How does a small protein grip a surface where greasy side chains lie among charged groups and exposed backbone? It has to cover the nonpolar parts while giving the polar ones partners or access to water. That is the problem posed by this site on a DUF460 domain-containing protein from unclassified Candidatus Nanohaloarchaea.

The target sequence is: MNEKPLIIGIDPGNTSAVAALNLNGETEFLISRKEFSHHEIIRIIVENGYPLVIAADREEIPSTVNKIASSLGAKKFTPENDLSRRRKDKLGKGDNSHEKDAYASALHAYKSLSKQIRKINSRAETDSEKLDVARKHLLKT

The starting design, a 67-residue minibinder, is: MDEEMRRLAKEIYEEEGPRAVAEVIYDLGYSEEEVDEVLENLNPYAQTRVKLGVMDVAEERARRARQ

Computed backbone of the complex, before any changes:
Amino acid sequence: MNEKPLIIGIDPGNTSAVAALNLNGETEFLISRKEFSHHEIIRIIVENGYPLVIAADREEIPSTVNKIASSLGAKKFTPENDLSRRRKDKLGKGDNSHEKDAYASALHAYKSLSKQIRKINSRAETDSEKLDVARKHLLKT
Amino acid sequence: MDEEMRRLAKEIYEEEGPRAVAEVIYDLGYSEEEVDEVLENLNPYAQTRVKLGVMDVAEERARRARQ
Repeated sequence: MNEKPLIIGIDPGNTSAVAALNLNGETEFLISRKEFSHHEIIRIIVENGYPLVIAADREEIPSTVNKIASSLGAKKFTPENDLSRRRKDKLGKGDNSHEKDAYASALHAYKSLSKQIRKINSRAETDSEKLDVARKHLLKT
Repeated sequence: MDEEMRRLAKEIYEEEGPRAVAEVIYDLGYSEEEVDEVLENLNPYAQTRVKLGVMDVAEERARRARQ
């Protein structure tokens, strides 16, 4: 069973958005929904791959994002400082501000973990192999 | 309490996937506590996939019963 490793960004709110990047930084999906429940977010994530990282755009992780990451056993990633509106506008992609913020969170995490991601990619070719490397080197603590 | 069942659930997951485990759990009629216990050796991602599968099986069975 192949489970694609994903870097996830979540922007919670009355409208929530979820962005997923693969380990090459390519977008796997980007979606937003009004009243997007925790169960729906979790289902979309696990149906599309293995969430190695779940990221937010604030230094202090939002409660919703924290609960989802904990339930999936994902590495929680937050920036050292809240991402500024200017930084999110530069990094973001999507059809609305929520999608752009979710994407910016994922991309910032991807860039911040680039050394660890390169290590996974250099040591593994298949998704299964990448998950094995990631469990040893990325998901620890 | 049933270590053999925990081992079997992990083997089924690895060989056949989360839906197969979910079908077994549903057919055995496990309580929520028994589900948590039998899945204990799976990682949180795998446990979540199995639990979603149990919900799907339950919904499918309920839909068939109404037809």

Every structure and binding outcome here is computed, not measured. Each variant is made from the best design so far, called the parent sequence, and all mutations are in the binder.

Does Pro44Leu/Tyr45Phe/Arg49Phe/Leu52Trp render the binder less effective? All four positions lie in its fourth helix. Pro44 rests on the target's Leu72 and Gly73, and Leu52 on its Arg43. Tyr45 hydrogen-bonds to target Glu3 and lies against Val46, Tyr50 and Pro51, while Arg49 forms a salt bridge with Glu3 and touches Val46.

Yes, it is predicted to be far less effective, with no reliable placement on the target. Phenylalanine can make neither polar link to Glu3, which may contribute.

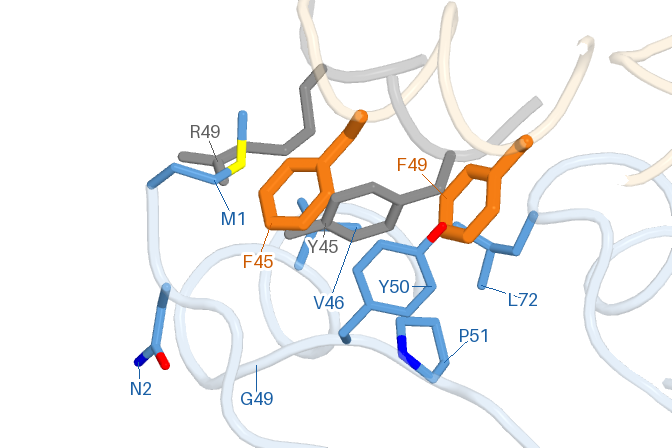
Tyr45Phe and Arg49Phe, with old side chains gray, new ones orange, and target residues including Val46, Tyr50 and Pro51 blue. Only one of the repeated predictions is pictured each time, with dashes for its possible hydrogen bonds; only those that persist from model to model count as bonds in the text.

Does Tyr45His/Leu52Ala make the design bind better? It replaces the ring that bonds to target Glu3 and the leucine beside target Arg43.

No, predicted binding is much worse, and no convincing complex emerges. Both new side chains are smaller, so they probably cover less of the target's nonpolar surface.

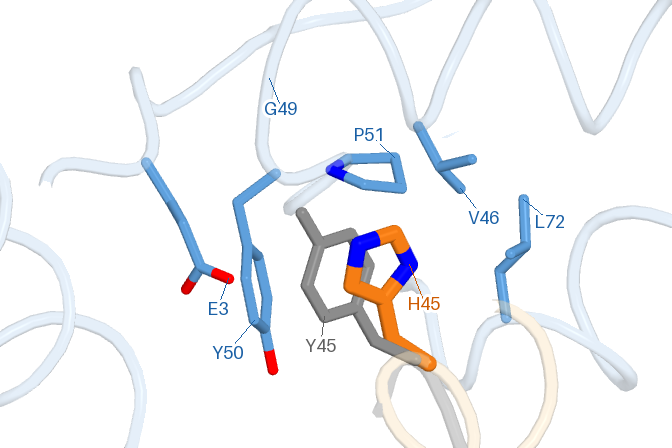
Tyr45His overlaid on the parent pose, near target Glu3, Val46 and Tyr50.

Can you say whether Leu52Asp/Asp56Gln raises binding? Both original residues meet target Arg43 from helix 4, Leu52 through packing and Asp56 through a salt bridge.

It doesn't; computed binding falls steeply and the pose becomes uncertain. Arginine has a hydrocarbon stem and a charged tip, and the original pair plausibly suits each in turn.

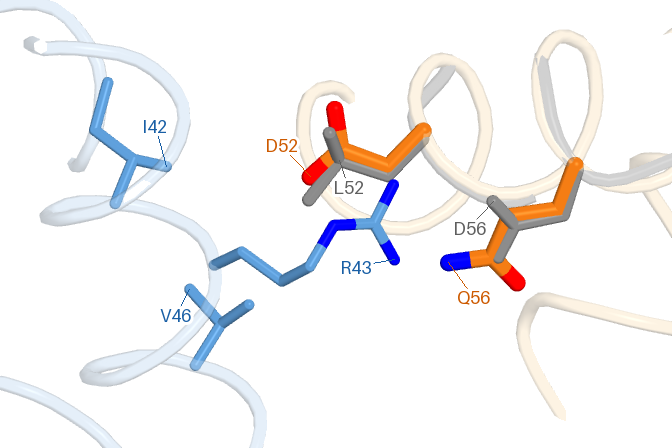
Leu52Asp/Asp56Gln overlaid on the parent pose, beside target Ile42, Arg43 and Val46.

How does Pro18Met/Asn43Tyr/Leu52Tyr/Asp56Trp stack up against the parent sequence? Pro18 in helix 2 touches target Met1, the loop residue Asn43 grazes target Tyr50 and Arg135, and the other two engage target Arg43.

Far behind it in the prediction, without a dependable pose. The aromatic rings may crowd the site, and tryptophan cannot supply a salt bridge.

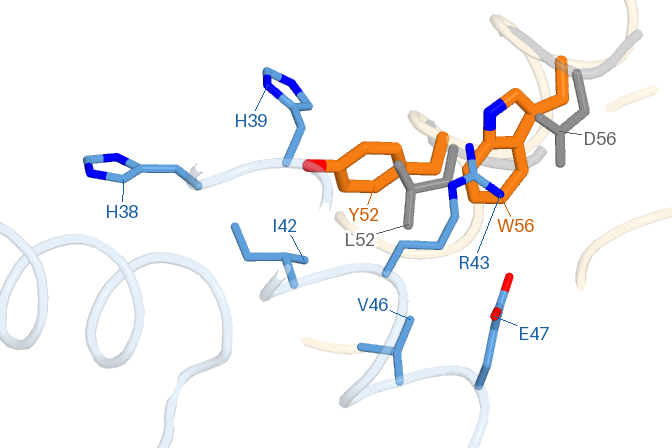
Leu52Tyr and Asp56Trp overlaid on the parent pose, near target His39, Ile42 and Arg43.

Does Tyr45Gln/Asp56Trp make the association less stable? Tyr45 covers the target patch around Val46, and Asp56 pairs with target Arg43.

Yes, the modelled association is far less stable, and its geometry is unresolved. Losing a packed ring together with a charge pair is a likely cause, though their shares cannot be separated.

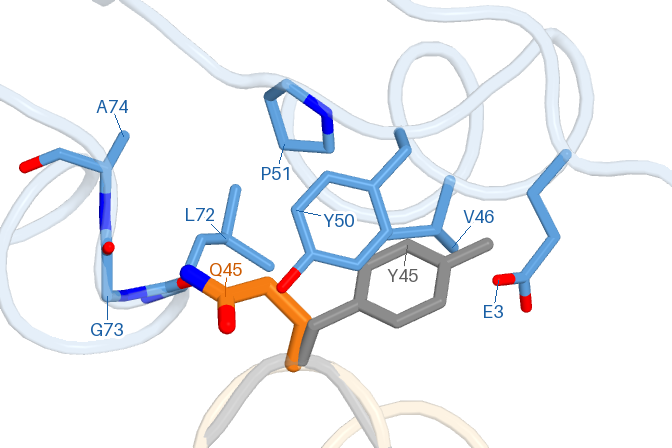
Tyr45Gln overlaid on the parent pose, among target Glu3, Val46, Tyr50 and Pro51.

Does Gly17Asn/Arg49Glu leave the binder less effective? Gly17, in a loop, brushes target Met1, while Arg49 pairs with target Glu3.

Yes, much less effective by prediction, with no clear docking position. Glutamate would turn attraction to Glu3 into repulsion, and replacing glycine might also strain the loop.

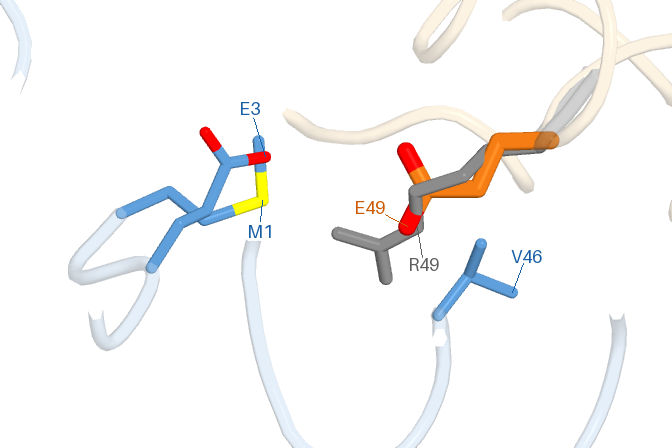
Arg49Glu overlaid on the parent pose, with target Met1, Glu3 and Val46.

Does Tyr13Arg/Pro18His/Leu52Gln/Asp56Asn improve binding? Tyr13 in helix 1 and Pro18 both lean on target Met1, while Leu52 and Asp56 hold target Arg43.

No, predicted binding stays about the same, and the parent sequence is kept. The binder sits differently, however: Arg13 skims target Lys67, and the other three new residues make no lasting contact. The tie therefore says little about how these side chains would suit the original pose.

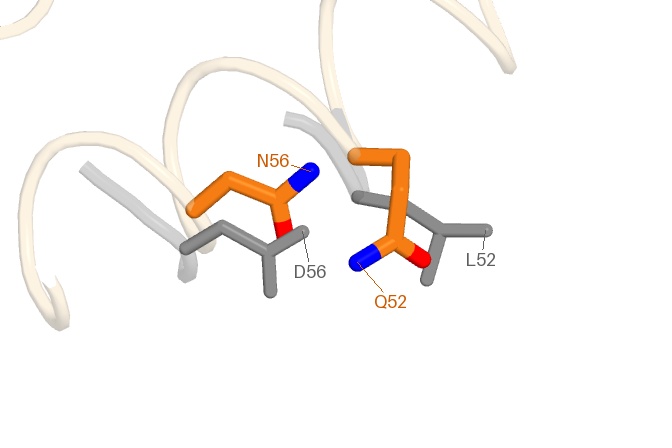
Leu52Gln and Asp56Asn, with the parent overlaid on the variant's pose and no target residue near enough to draw.

Would you say Asn41Leu/Ala46Asp/Arg49Lys/Glu59Lys raises binding? Only Arg49 has steady target contacts, with Glu3 and Val46. Asn41 lies in a loop, and Ala46 and Glu59 in helix 4.

It does in the prediction, and this variant becomes the parent sequence. Lys49 keeps both of arginine's contacts, while the unchanged Tyr45 now presses on target Gly49 and hydrogen-bonds to its backbone. A better-seated tyrosine may explain the gain, but no single mutation can be credited.

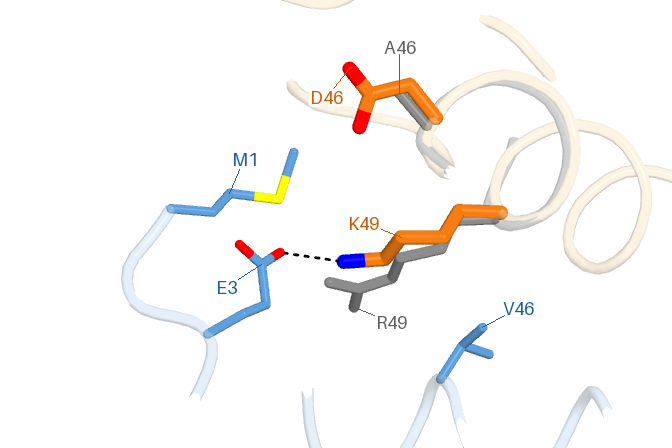
Arg49Lys and Ala46Asp, with target Met1, Glu3 and Val46.

How does Tyr45Phe/Leu52Ala compare with this parent sequence? Tyr45 bonds to the backbone of target Gly49, and Leu52 still lies along target Arg43.

It is predicted to fall far behind, with no trustworthy pose. Phenylalanine keeps the ring but lacks the bonding hydroxyl, although the shortened side chain at 52 could matter as much.

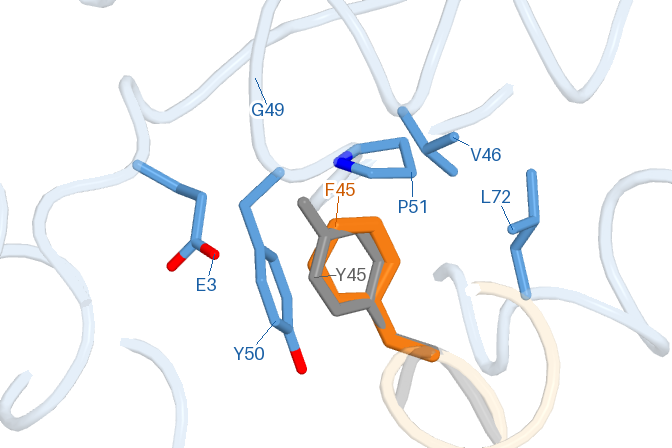
Tyr45Phe overlaid on the parent pose, near target Val46, Gly49 and Tyr50.

Does Glu11Arg/Thr48Ser destabilize the association? Glu11 in helix 1 has no regular target partner, whereas Thr48 in helix 4 hydrogen-bonds to the backbone of target Ser71 and touches Leu72.

No, the computed association becomes more stable, and both mutations are carried forward. Ser48 keeps the hydrogen bond but gives up the Leu72 contact, and Arg11 finds no steady partner. These contacts do not explain the improvement.

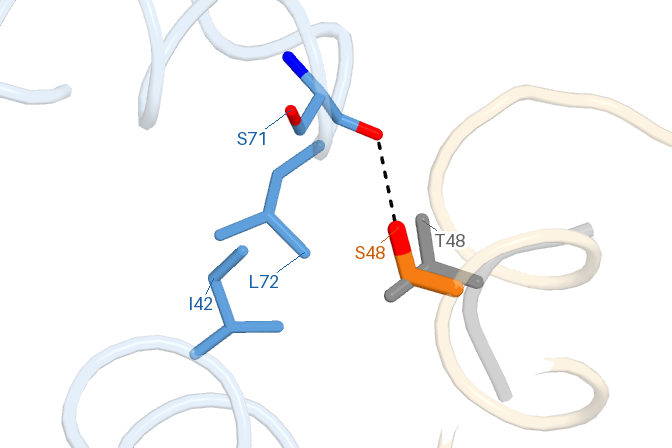
Thr48Ser, with target Ile42, Ser71 and Leu72.

Does Pro44Asn/Tyr45Gly/Lys49Asp/Asp56Arg render the binder less effective? Pro44 covers target Leu72 and Gly73, Tyr45 bonds to Gly49, and Asp56 pairs with Arg43. In this parent, Lys49 only packs against target Val46.

Yes, it is predicted to be far less effective and cannot be placed with confidence. The tyrosine ring is gone, and the two charge reversals would probably put like charges near target Glu3 and Arg43.

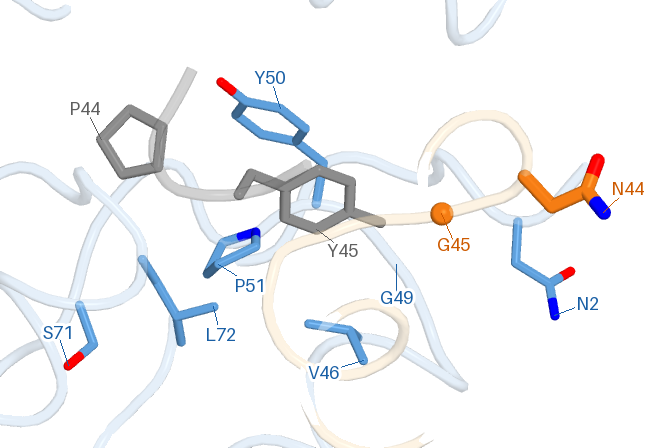
Tyr45Gly and Pro44Asn overlaid on the parent pose, near target Tyr50, Pro51 and Leu72.

Does Asn43Lys/Tyr45His/Lys49Gln/Asp56Ala make the design bind better? Asn43 lightly meets target Tyr50, Tyr45 and Lys49 share target Val46, and Asp56 bridges to target Arg43.

No, modelled binding is far worse, with no settled pose. Histidine probably cannot match tyrosine's reach to target Gly49, and alanine offers Arg43 no charge.

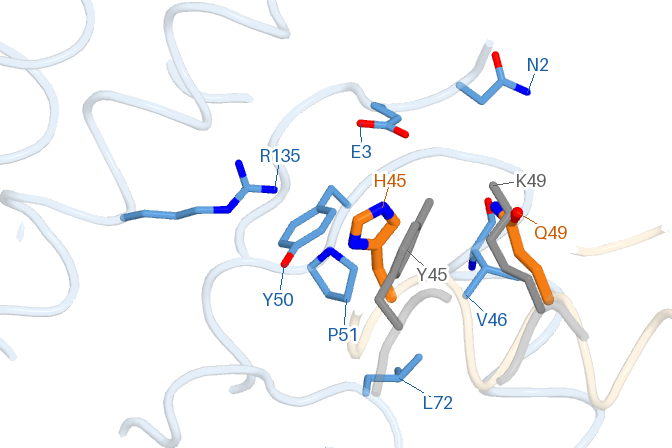
Tyr45His and Lys49Gln overlaid on the parent pose, beside target Glu3, Val46 and Tyr50.

Can you tell whether Glu14Arg/Glu16Arg raises binding? Both glutamates sit in helix 1, without persistent target contacts.

It doesn't; predicted binding is essentially flat, so the parent sequence stays. Neither arginine engages the target steadily, which may be why such a large change in charge is tolerated.

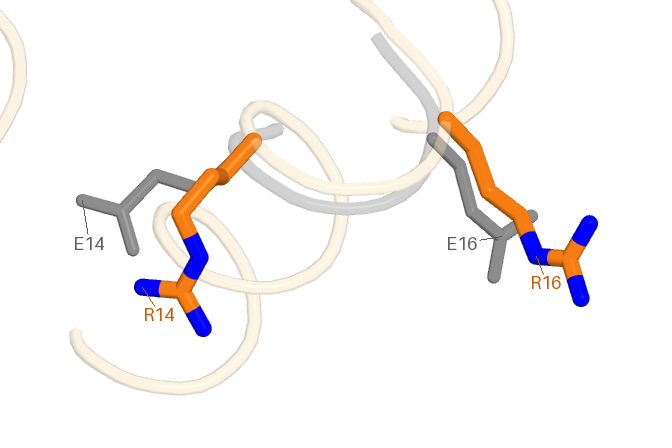
Glu14Arg/Glu16Arg, with no target residue near enough to draw.

How does Leu52Trp/Met55Thr stack up against the parent sequence? Leu52 now nestles against target Ile42 and Arg43, and Met55, a helical turn along, against target His39.

Far behind it by computation, with no well-defined complex. Tryptophan may be too bulky for leucine's place, while threonine is shorter than methionine and less suited to a helix.

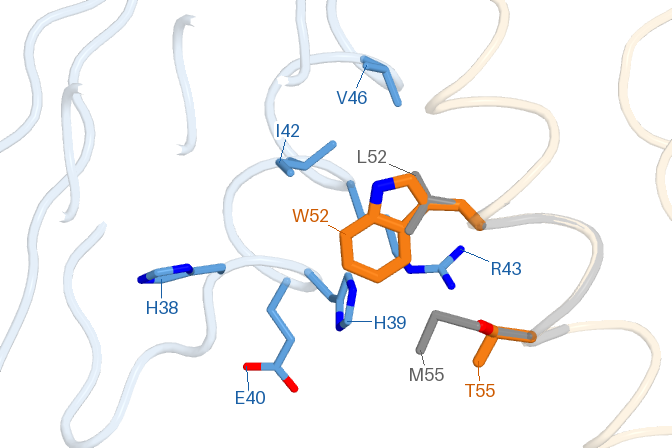
Leu52Trp/Met55Thr overlaid on the parent pose, near target His39, Ile42 and Arg43.

Does Glu16Arg/Asn43Pro make the association less stable? Glu16 has no steady target contact, and Asn43, just before helix 4, only grazes target Tyr50.

No, it is predicted to be more stable, and both mutations join the parent sequence. Neither new residue holds onto the target, and Tyr45 loses its packing against Gly49 while keeping the hydrogen bond, so contacts offer no explanation. Proline may stiffen the loop, but Glu16Arg, never tried alone, could also contribute.

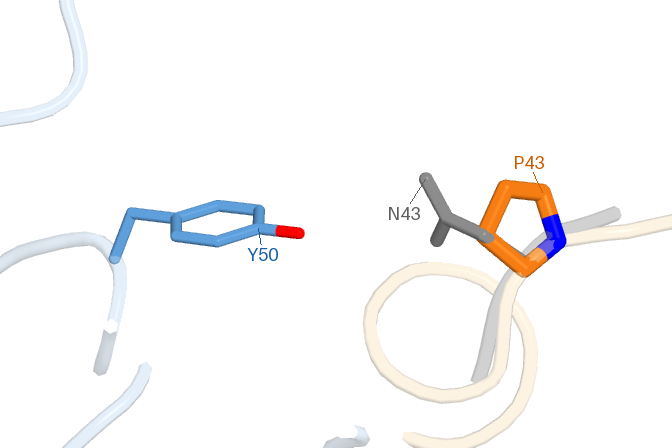
Asn43Pro, with target Tyr50.

Does Pro44Asp/Ser48Asp leave the binder less effective? Pro44 sits on target Leu72 and Gly73, and Ser48 bonds to the backbone of target Ser71.

Yes, far less effective in the model, which finds no credible pose. Burying two carboxylates near Leu72 is likely costly, and aspartate lacks serine's hydrogen-donating hydroxyl.

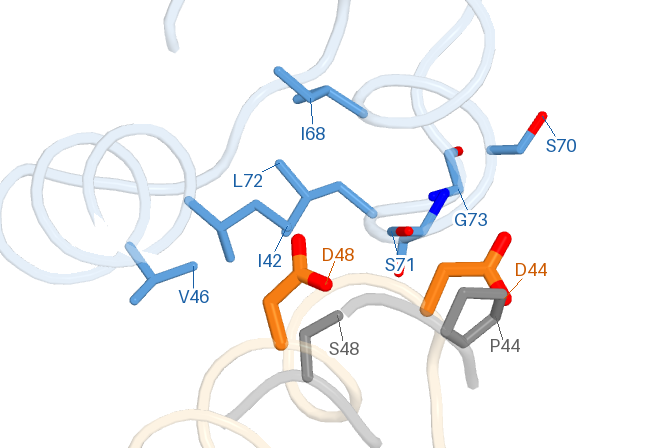
Pro44Asp/Ser48Asp overlaid on the parent pose, beside target Ser71, Leu72 and Gly73.

Does Lys49Leu/Leu52Phe make the design bind better? Lys49 again forms a salt bridge with target Glu3 while touching Val46, and Leu52 meets target Ile42 and Arg43.

No, predicted binding is much worse, and the placement is unreliable. Leucine cannot pair with Glu3, and a rigid phenyl ring may fit poorly at 52.

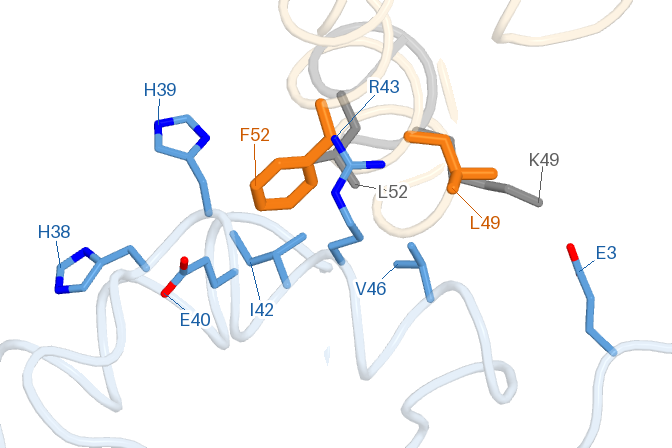
Lys49Leu/Leu52Phe overlaid on the parent pose, near target Glu3, Ile42, Arg43 and Val46.

The best design overall carries Glu11Arg/Glu16Arg/Asn41Leu/Asn43Pro/Ala46Asp/Thr48Ser/Arg49Lys/Glu59Lys. It is predicted to bind far better than the starting design, through a confidently modelled interface.

Its sequence is: MDEEMRRLAKRIYEERGPRAVAEVIYDLGYSEEEVDEVLELLPPYDQSKVKLGVMDVAKERARRARQ

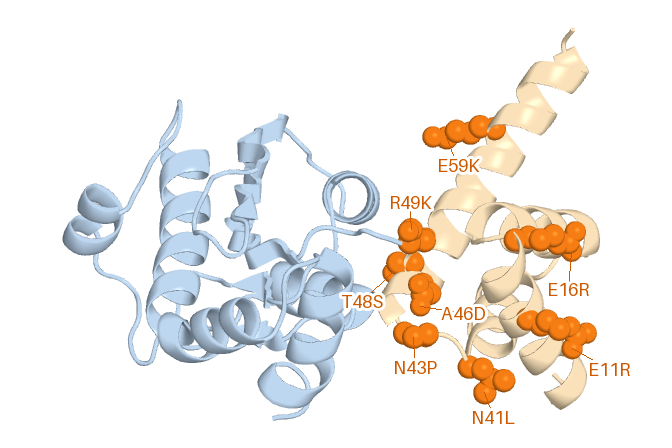
The whole final complex, with the target pale blue, the binder pale orange and side chains that differ from the start as orange spheres.

What, then, does this target want? The predictions favor an interface carried by one face of binder helix 4. At its start, they favor proline at 44 against target Leu72 and Gly73, and tyrosine at 45, with its ring on the patch around Val46, Tyr50 and Pro51 and its hydroxyl at the Gly49 backbone. Position 48 suits a small hydroxyl side chain for the backbone of target Ser71, and 49 a long, positive one that crosses Val46 toward Glu3. Farther along, Leu52 covers target Ile42 and Arg43, Met55 meets His39, and Asp56 answers the charge of Arg43.

The predictions disfavor variants that replace Tyr45, put aromatic rings or alanine at 52, bring acids to 44 and 48, or remove the positive charge at 49. Losing Asp56 is tolerated only in a variant that docks differently. Because the mutations come in groups, these are patterns rather than isolated effects. The predicted gains all come from keeping the chemistry of this face, with at most conservative swaps on it, while changing residues outside the steady contacts.